Q: The target is an addiction module toxin of the HicA family.

Target sequence: MKLPRDLSGRQAVQGLCRDWGYRVVHQQGSHIILQTEEPKHQRLAVPDHTVLRIGTLSSILRAVSQHKGVDRDALLKTFR

Starting minibinder: DIEYLIDRLRFLARIIRERGLREFEFLARQARRAIEELENVGEDDEEDVIDNAEDVIDFFLSVFREDRERRLRQ

A: All structures and binding effects discussed here are computed rather than measured.

Q: The first trial is D58E, in binder helix 3, where D58 has no steady target contact. Where does it stand against the starting design?

A: About level in predicted binding. The longer glutamate only grazes target H49, apparently adding little. The starting design remains the incumbent, the best so far.

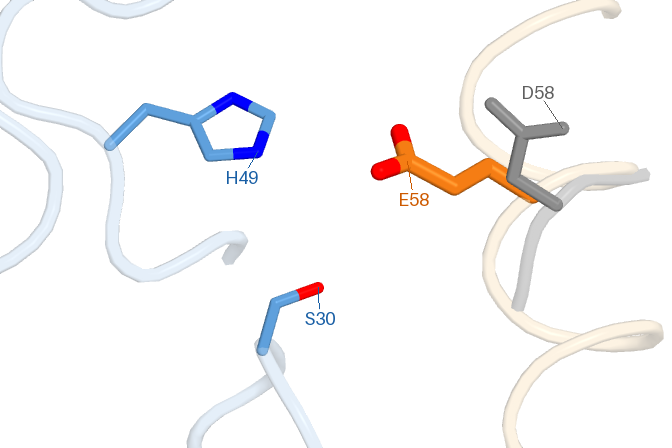
D58E with target S30 and H49, showing the old side chain in gray, the new one in orange and target residues in blue. Here and below, any dashes link polar atoms that lie close in one sampled model; the discussion ignores those that don't recur across predictions.

Q: In R8E/D51G, binder R8 in helix 1 has no steady target partner. D51 in helix 3 lies against target R53, forming a salt bridge and a backbone hydrogen bond. Is binding kept, gained or lost?

A: It is predicted to be kept, and the incumbent stays. E8 finds no partner, while G51 retains just the backbone bond, suggesting this salt bridge is dispensable.

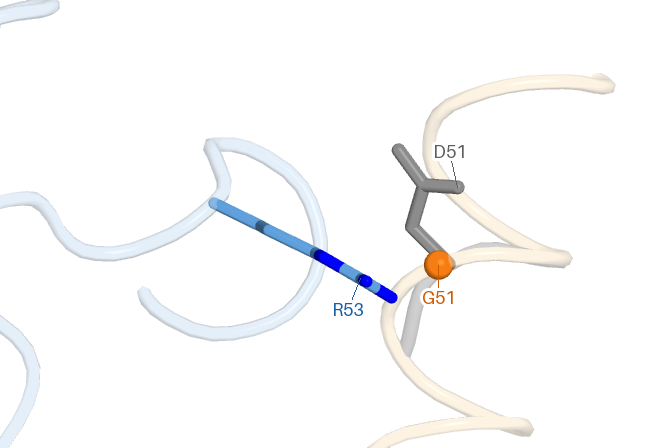
D51G with target R53.

Q: Binder I15, in helix 1, makes no lasting target contact. Is I15E favourable or unfavourable?

A: Favourable in the prediction, so I15E is carried forward. E15 also stays off the target, though binder F24 now meets target I33. The contacts offer no direct explanation.

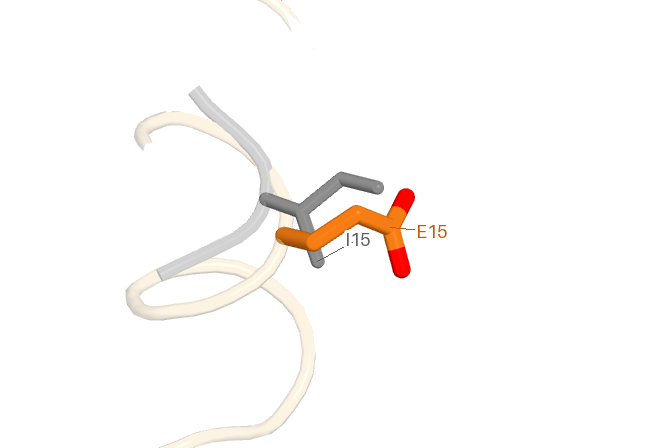
I15E, with no target residue close enough to draw.

Q: In helix 3, binder D48 rests against target G55, and binder E54 forms a salt bridge with target R53. What is the expected effect of D48N/E54W?

A: It is expected to diminish binding and is not kept. N48 touches target I54 and G55, but W54 has no steady partner, and binder D51 loses its backbone bond to R53. A looser hold on that arginine may be responsible, though the substitutions are not separated.

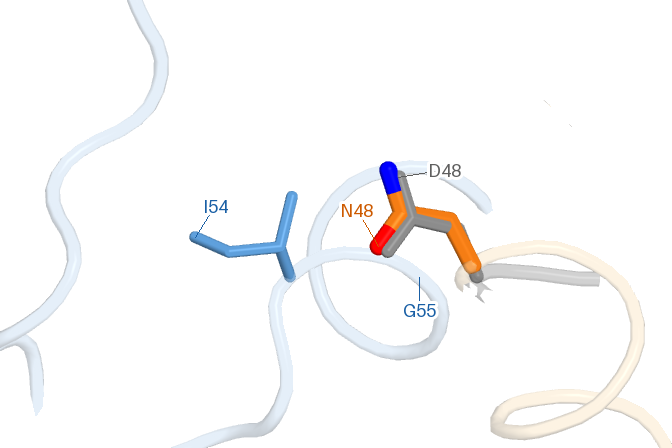
D48N with target I54 and G55.

Q: Binder Q30, in helix 2, hydrogen-bonds to the backbone of target A45. What does Q30R do to the strength of the complex?

A: It greatly weakens the modelled complex, so the incumbent stands. No reliable binding arrangement emerges. A long, positive side chain may be unwelcome at a target site already rich in arginine.

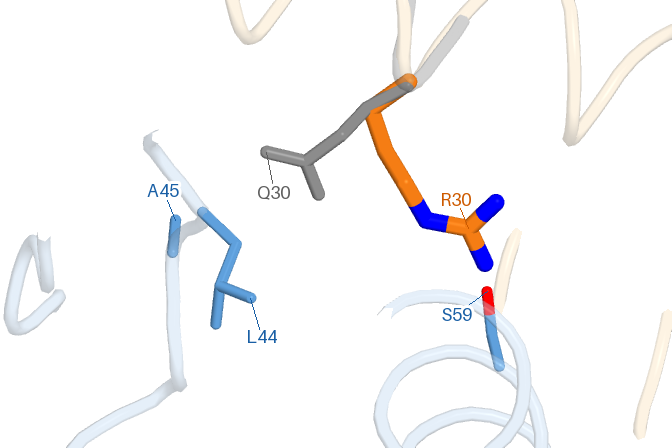
Q30R overlaid on the incumbent's pose, with target L44, A45 and S59.

Q: Binder D51 holds target R53 as before, while F59 in helix 3 lies against target Q28, H31, I33 and A45. Does D51G/F59L bind worse?

A: No, it is predicted to bind far better and becomes the incumbent. G51 keeps the backbone bond, and L59 touches only Q28 and H31. Binder D55 gains a backbone hydrogen bond to target H31, and binder D48 and N52 reach target I54 and G55 respectively, though some packing elsewhere is lost. Smaller side chains may let helix 3 settle better. Since D51G changes little alongside R8E, leucine may matter more, but it is not tested alone.

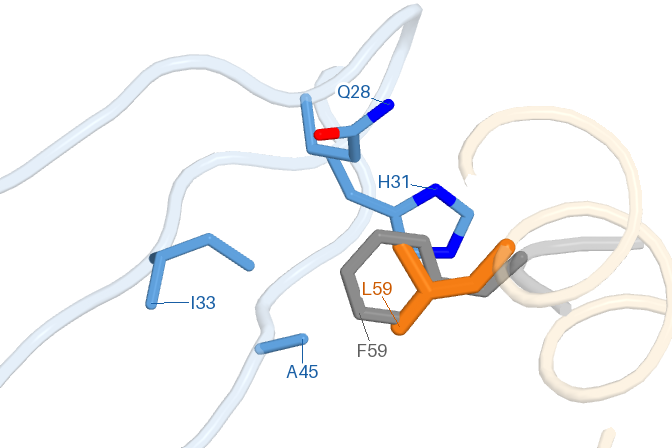
F59L with target Q28, H31, I33 and A45.

Q: Binder E37, in helix 2, forms a salt bridge with target R62, and binder D48 touches target I54. Where does E37G/D48E stand against the incumbent?

A: Far behind in predicted binding, and it is dropped. G37 loses the bridge, and E48 only brushes target R53, I54 and G55. The binder shifts: its E23 engages target H41 and R43, while its F24 and F26 lose contacts. The bridge may anchor helix 2, which glycine could also loosen.

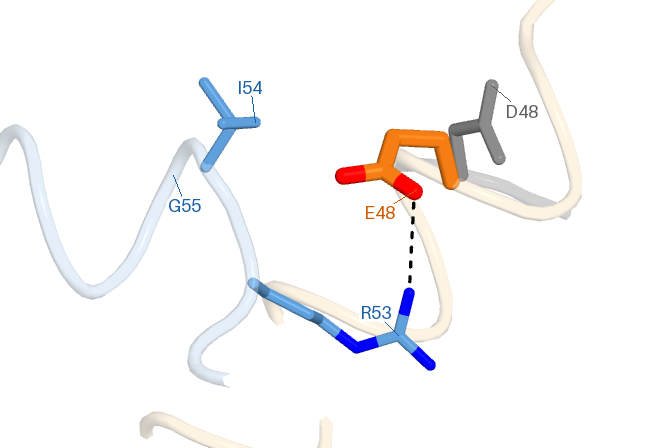
D48E with target R53, I54 and G55, the old binder overlaid on the new pose.

Q: Binder D55, in helix 3, pairs with target R53, touches P47, and hydrogen-bonds to T56 and, through backbone, H31. Binder L59 meets target Q28 and H31. Does D55P/L59R keep, gain or lose binding?

A: It is predicted to lose heavily, so neither substitution stays. The binder cannot be placed with confidence. Proline removes a well-connected carboxylate and may distort the helix, while arginine puts charge at a packing position. Either could be enough.

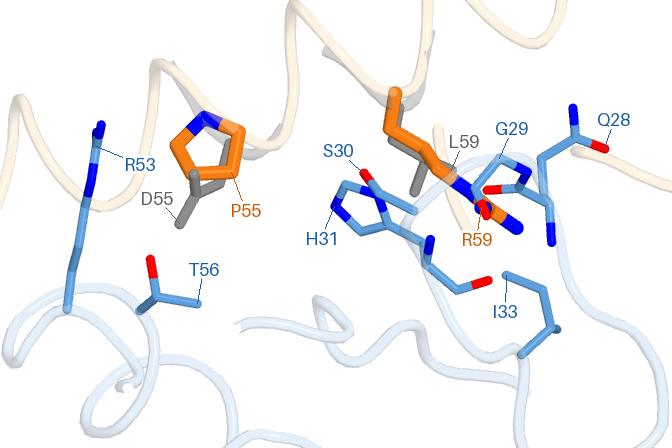
D55P/L59R overlaid on the incumbent's pose, with target Q28, G29, S30, H31, I33, R53 and T56.

Q: Binder N52, in helix 3, sits against target G55 and T56, and binder L59 against target Q28 and H31. Is N52D/L59N favourable?

A: Strongly unfavourable, as computed, and the incumbent holds. No dependable complex is available to inspect. Burying a charge at 52 or making 59 polar could each be costly, since both groups prefer water.

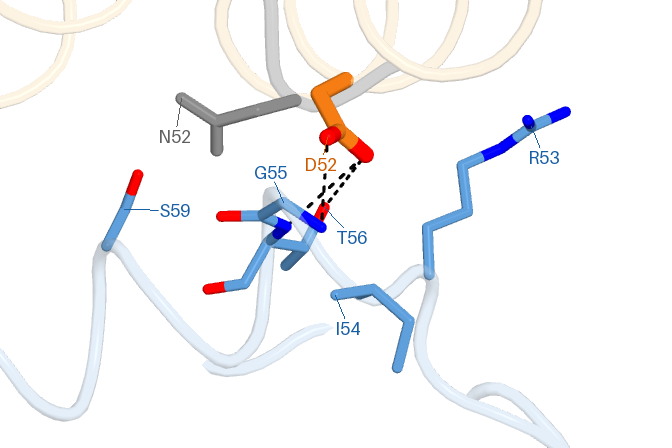
N52D with target R53, I54, G55, T56 and S59.

Q: E37D/N52W changes the binder residue paired with target R62 and the one against target G55 and T56. What effect is expected?

A: It is expected to enhance binding, and both substitutions are carried forward. The shorter D37 preserves the salt bridge. W52 still covers G55 and T56 and adds packing and a hydrogen bond with target S59. Its broad ring plausibly suits the flat surface that glycine leaves on the target helix, although D37 may contribute too.

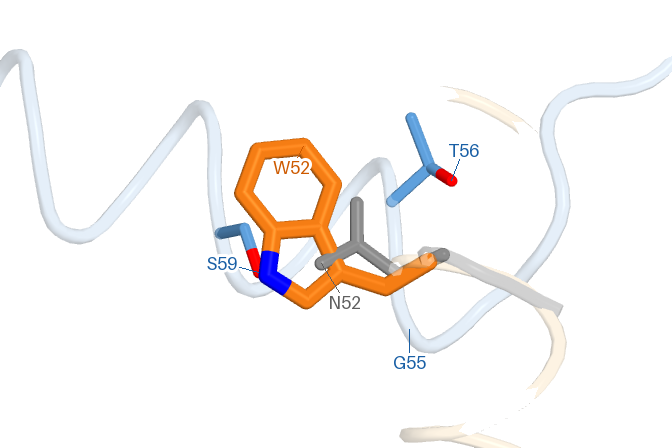
N52W with target G55, T56 and S59.

Q: Binder D37 pairs with target R62, while binder S62, in helix 3, makes backbone and side-chain hydrogen bonds with target Q28. What does D37S/S62A do to the complex?

A: It sharply weakens predicted binding and is set aside. No convincing pose is found. Losing polar anchors on both helices is a likely cause, with their shares unknown.

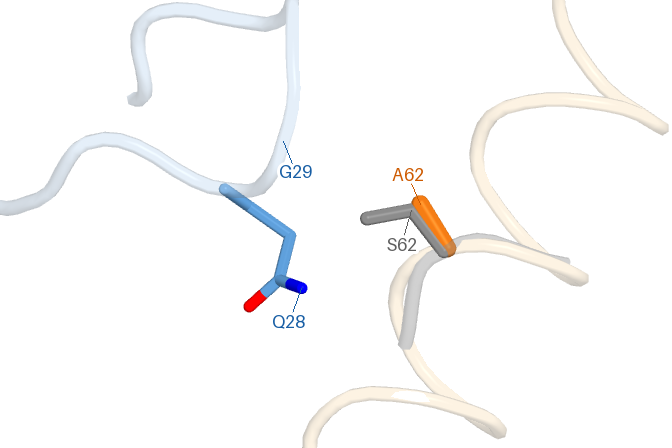
S62A overlaid on the incumbent's pose, with target Q28 and G29.

Q: Binder L59 contacts target Q28 and H31. Does L59I bind worse?

A: Yes, worse by prediction, so leucine stays. I59 keeps H31 but loses Q28, even as binder Q30 bonds to the target A45 backbone and binder D48 meets target G55. Isoleucine branches nearer the backbone, so shape seems to matter beyond hydrophobicity.

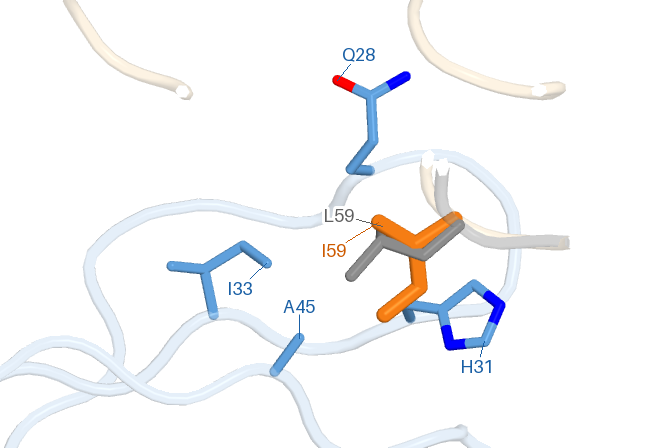
L59I with target Q28, H31, I33 and A45.

Q: Binder D48 leans on target I54. Where does D48E alone stand?

A: Level with the incumbent in modelled binding, so D48 stays. E48 offers the same charge and the same contact. This points toward E37G as the problem in E37G/D48E, although the surrounding design differs.

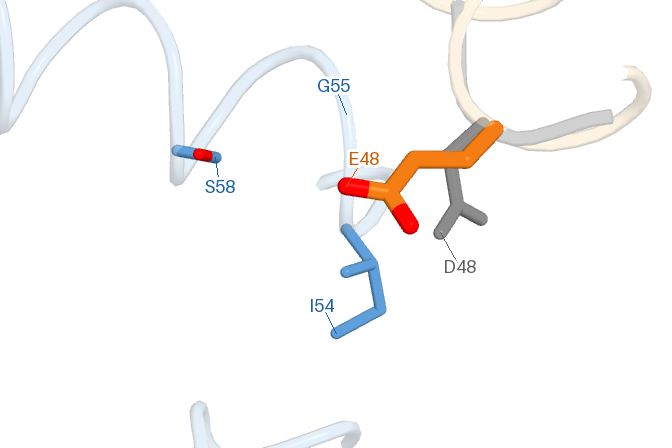
D48E with target I54, G55 and S58.

Q: Binder G51 has its backbone bond to target R53, and binder V63, in helix 3, touches target Q28. Does G51E/V63N keep, gain or lose binding?

A: A large loss is predicted, leaving the incumbent unchanged. Without a trustworthy pose, the cause is uncertain: glutamate may crowd R53, or asparagine may be a poor replacement for valine's nonpolar surface.

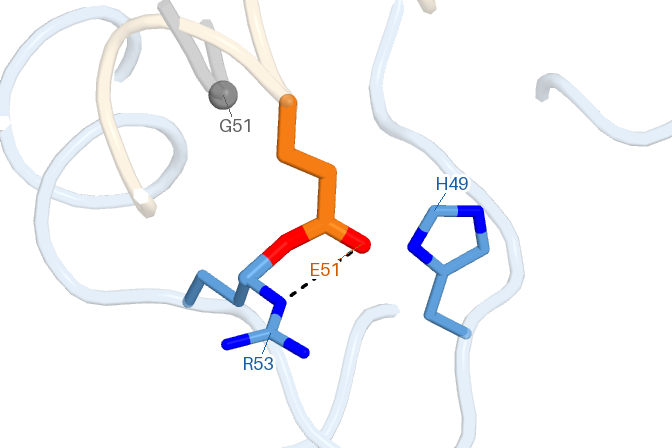
G51E with target H49 and R53.

Q: Binder Q30 now only skims target L44 and A45. Is Q30D favourable or unfavourable?

A: It is computed to be favourable and joins the incumbent. D30 has no steady target contact, but binder F26 gains target A45 and binder L59 gains target I33. A short acid may let its neighbours settle while complementing the target's positive charges, which also fits the Q30R result.

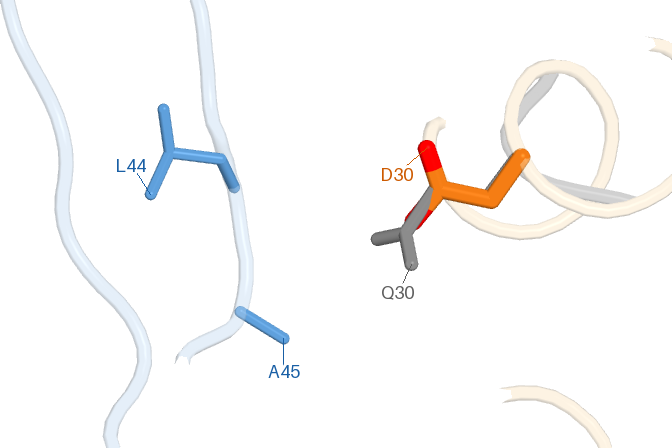
Q30D with target L44 and A45.

Q: With binder G51 bonded to target R53 and binder V63 against target Q28, what is the expected effect of G51D/V63I?

A: It is expected to diminish binding and is not adopted. D51 restores the salt bridge and I63 still touches Q28, but binder W52 loses target G55 and binder L59 loses target I33. Extra bulk at either position may unseat the helix.

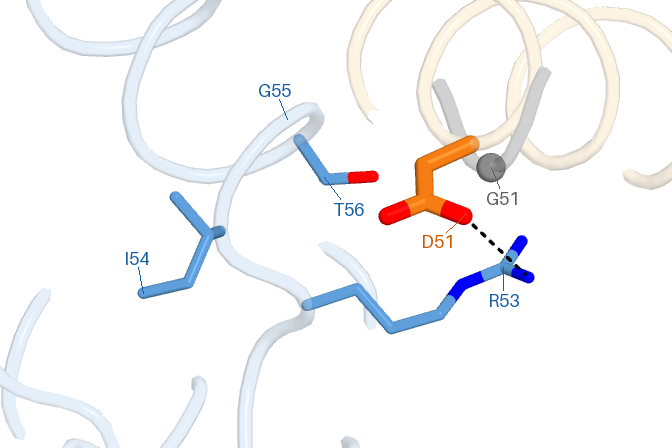
G51D with target R53, I54, G55 and T56.

Q: Binder D48 still rests on target I54. What does D48Y do to the strength of the complex?

A: It weakens the predicted complex, so aspartate stays. Y48 touches target I54, G55 and S58 and hydrogen-bonds to S58, but binder W52 loses G55. The two rings may compete for that surface.

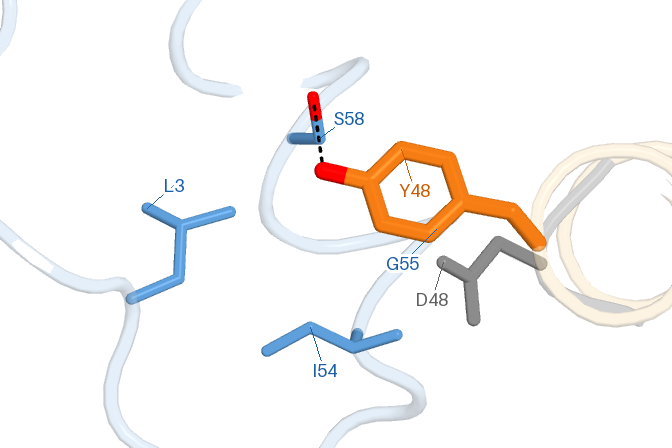
D48Y with target L3, I54, G55 and S58.

Q: Which design is best overall?

A: The one carrying I15E/Q30D/E37D/D51G/N52W/F59L. It is predicted to bind far better than the start, with a confidently modelled interface.

Final sequence: DIEYLIDRLRFLAREIRERGLREFEFLARDARRAIEDLENVGEDDEEDVIGWAEDVIDLFLSVFREDRERRLRQ

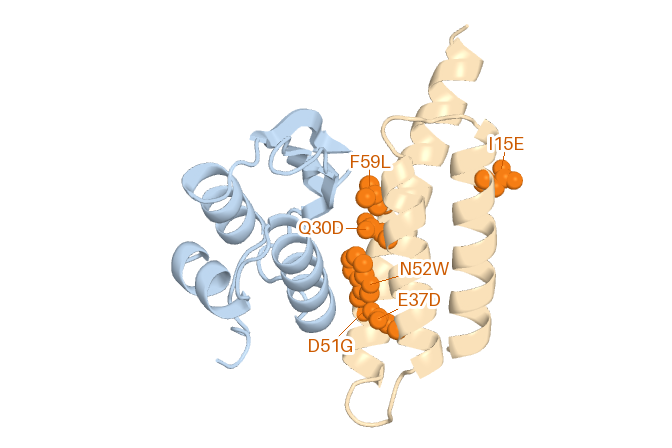
The whole final complex, with the target pale blue, the binder pale orange and side chains that differ from the start as orange spheres.

Q: What does this target want from a binder?

A: The predictions favour acids facing its arginines: binder D37 for target R62, and binder E54 and D55 for target R53, with D55 also bonding to target T56.

They also favour closely fitted packing. Binder W52 covers target G55, T56 and S59. Leucine at binder 59 fits target Q28, H31 and I33. Binder F26, never varied, lies across target I33, R43, L44 and A45. Target Q28 receives packing from binder F24 and V63 and hydrogen bonds from binder S62 and E66.

Elsewhere on the binder, they favour glycine at 51, a short acid at 30, either acid at 48 and, for unclear reasons, glutamate at 15. They argue against arginine at 30, tyrosine at 48 and isoleucine at 59. Paired substitutions suggest, less certainly, avoiding proline at 55, polar residues at 59 or 63, and loss of the acid at 37. An added salt bridge or hydrogen bond does not appear worthwhile when it disturbs neighbouring packing.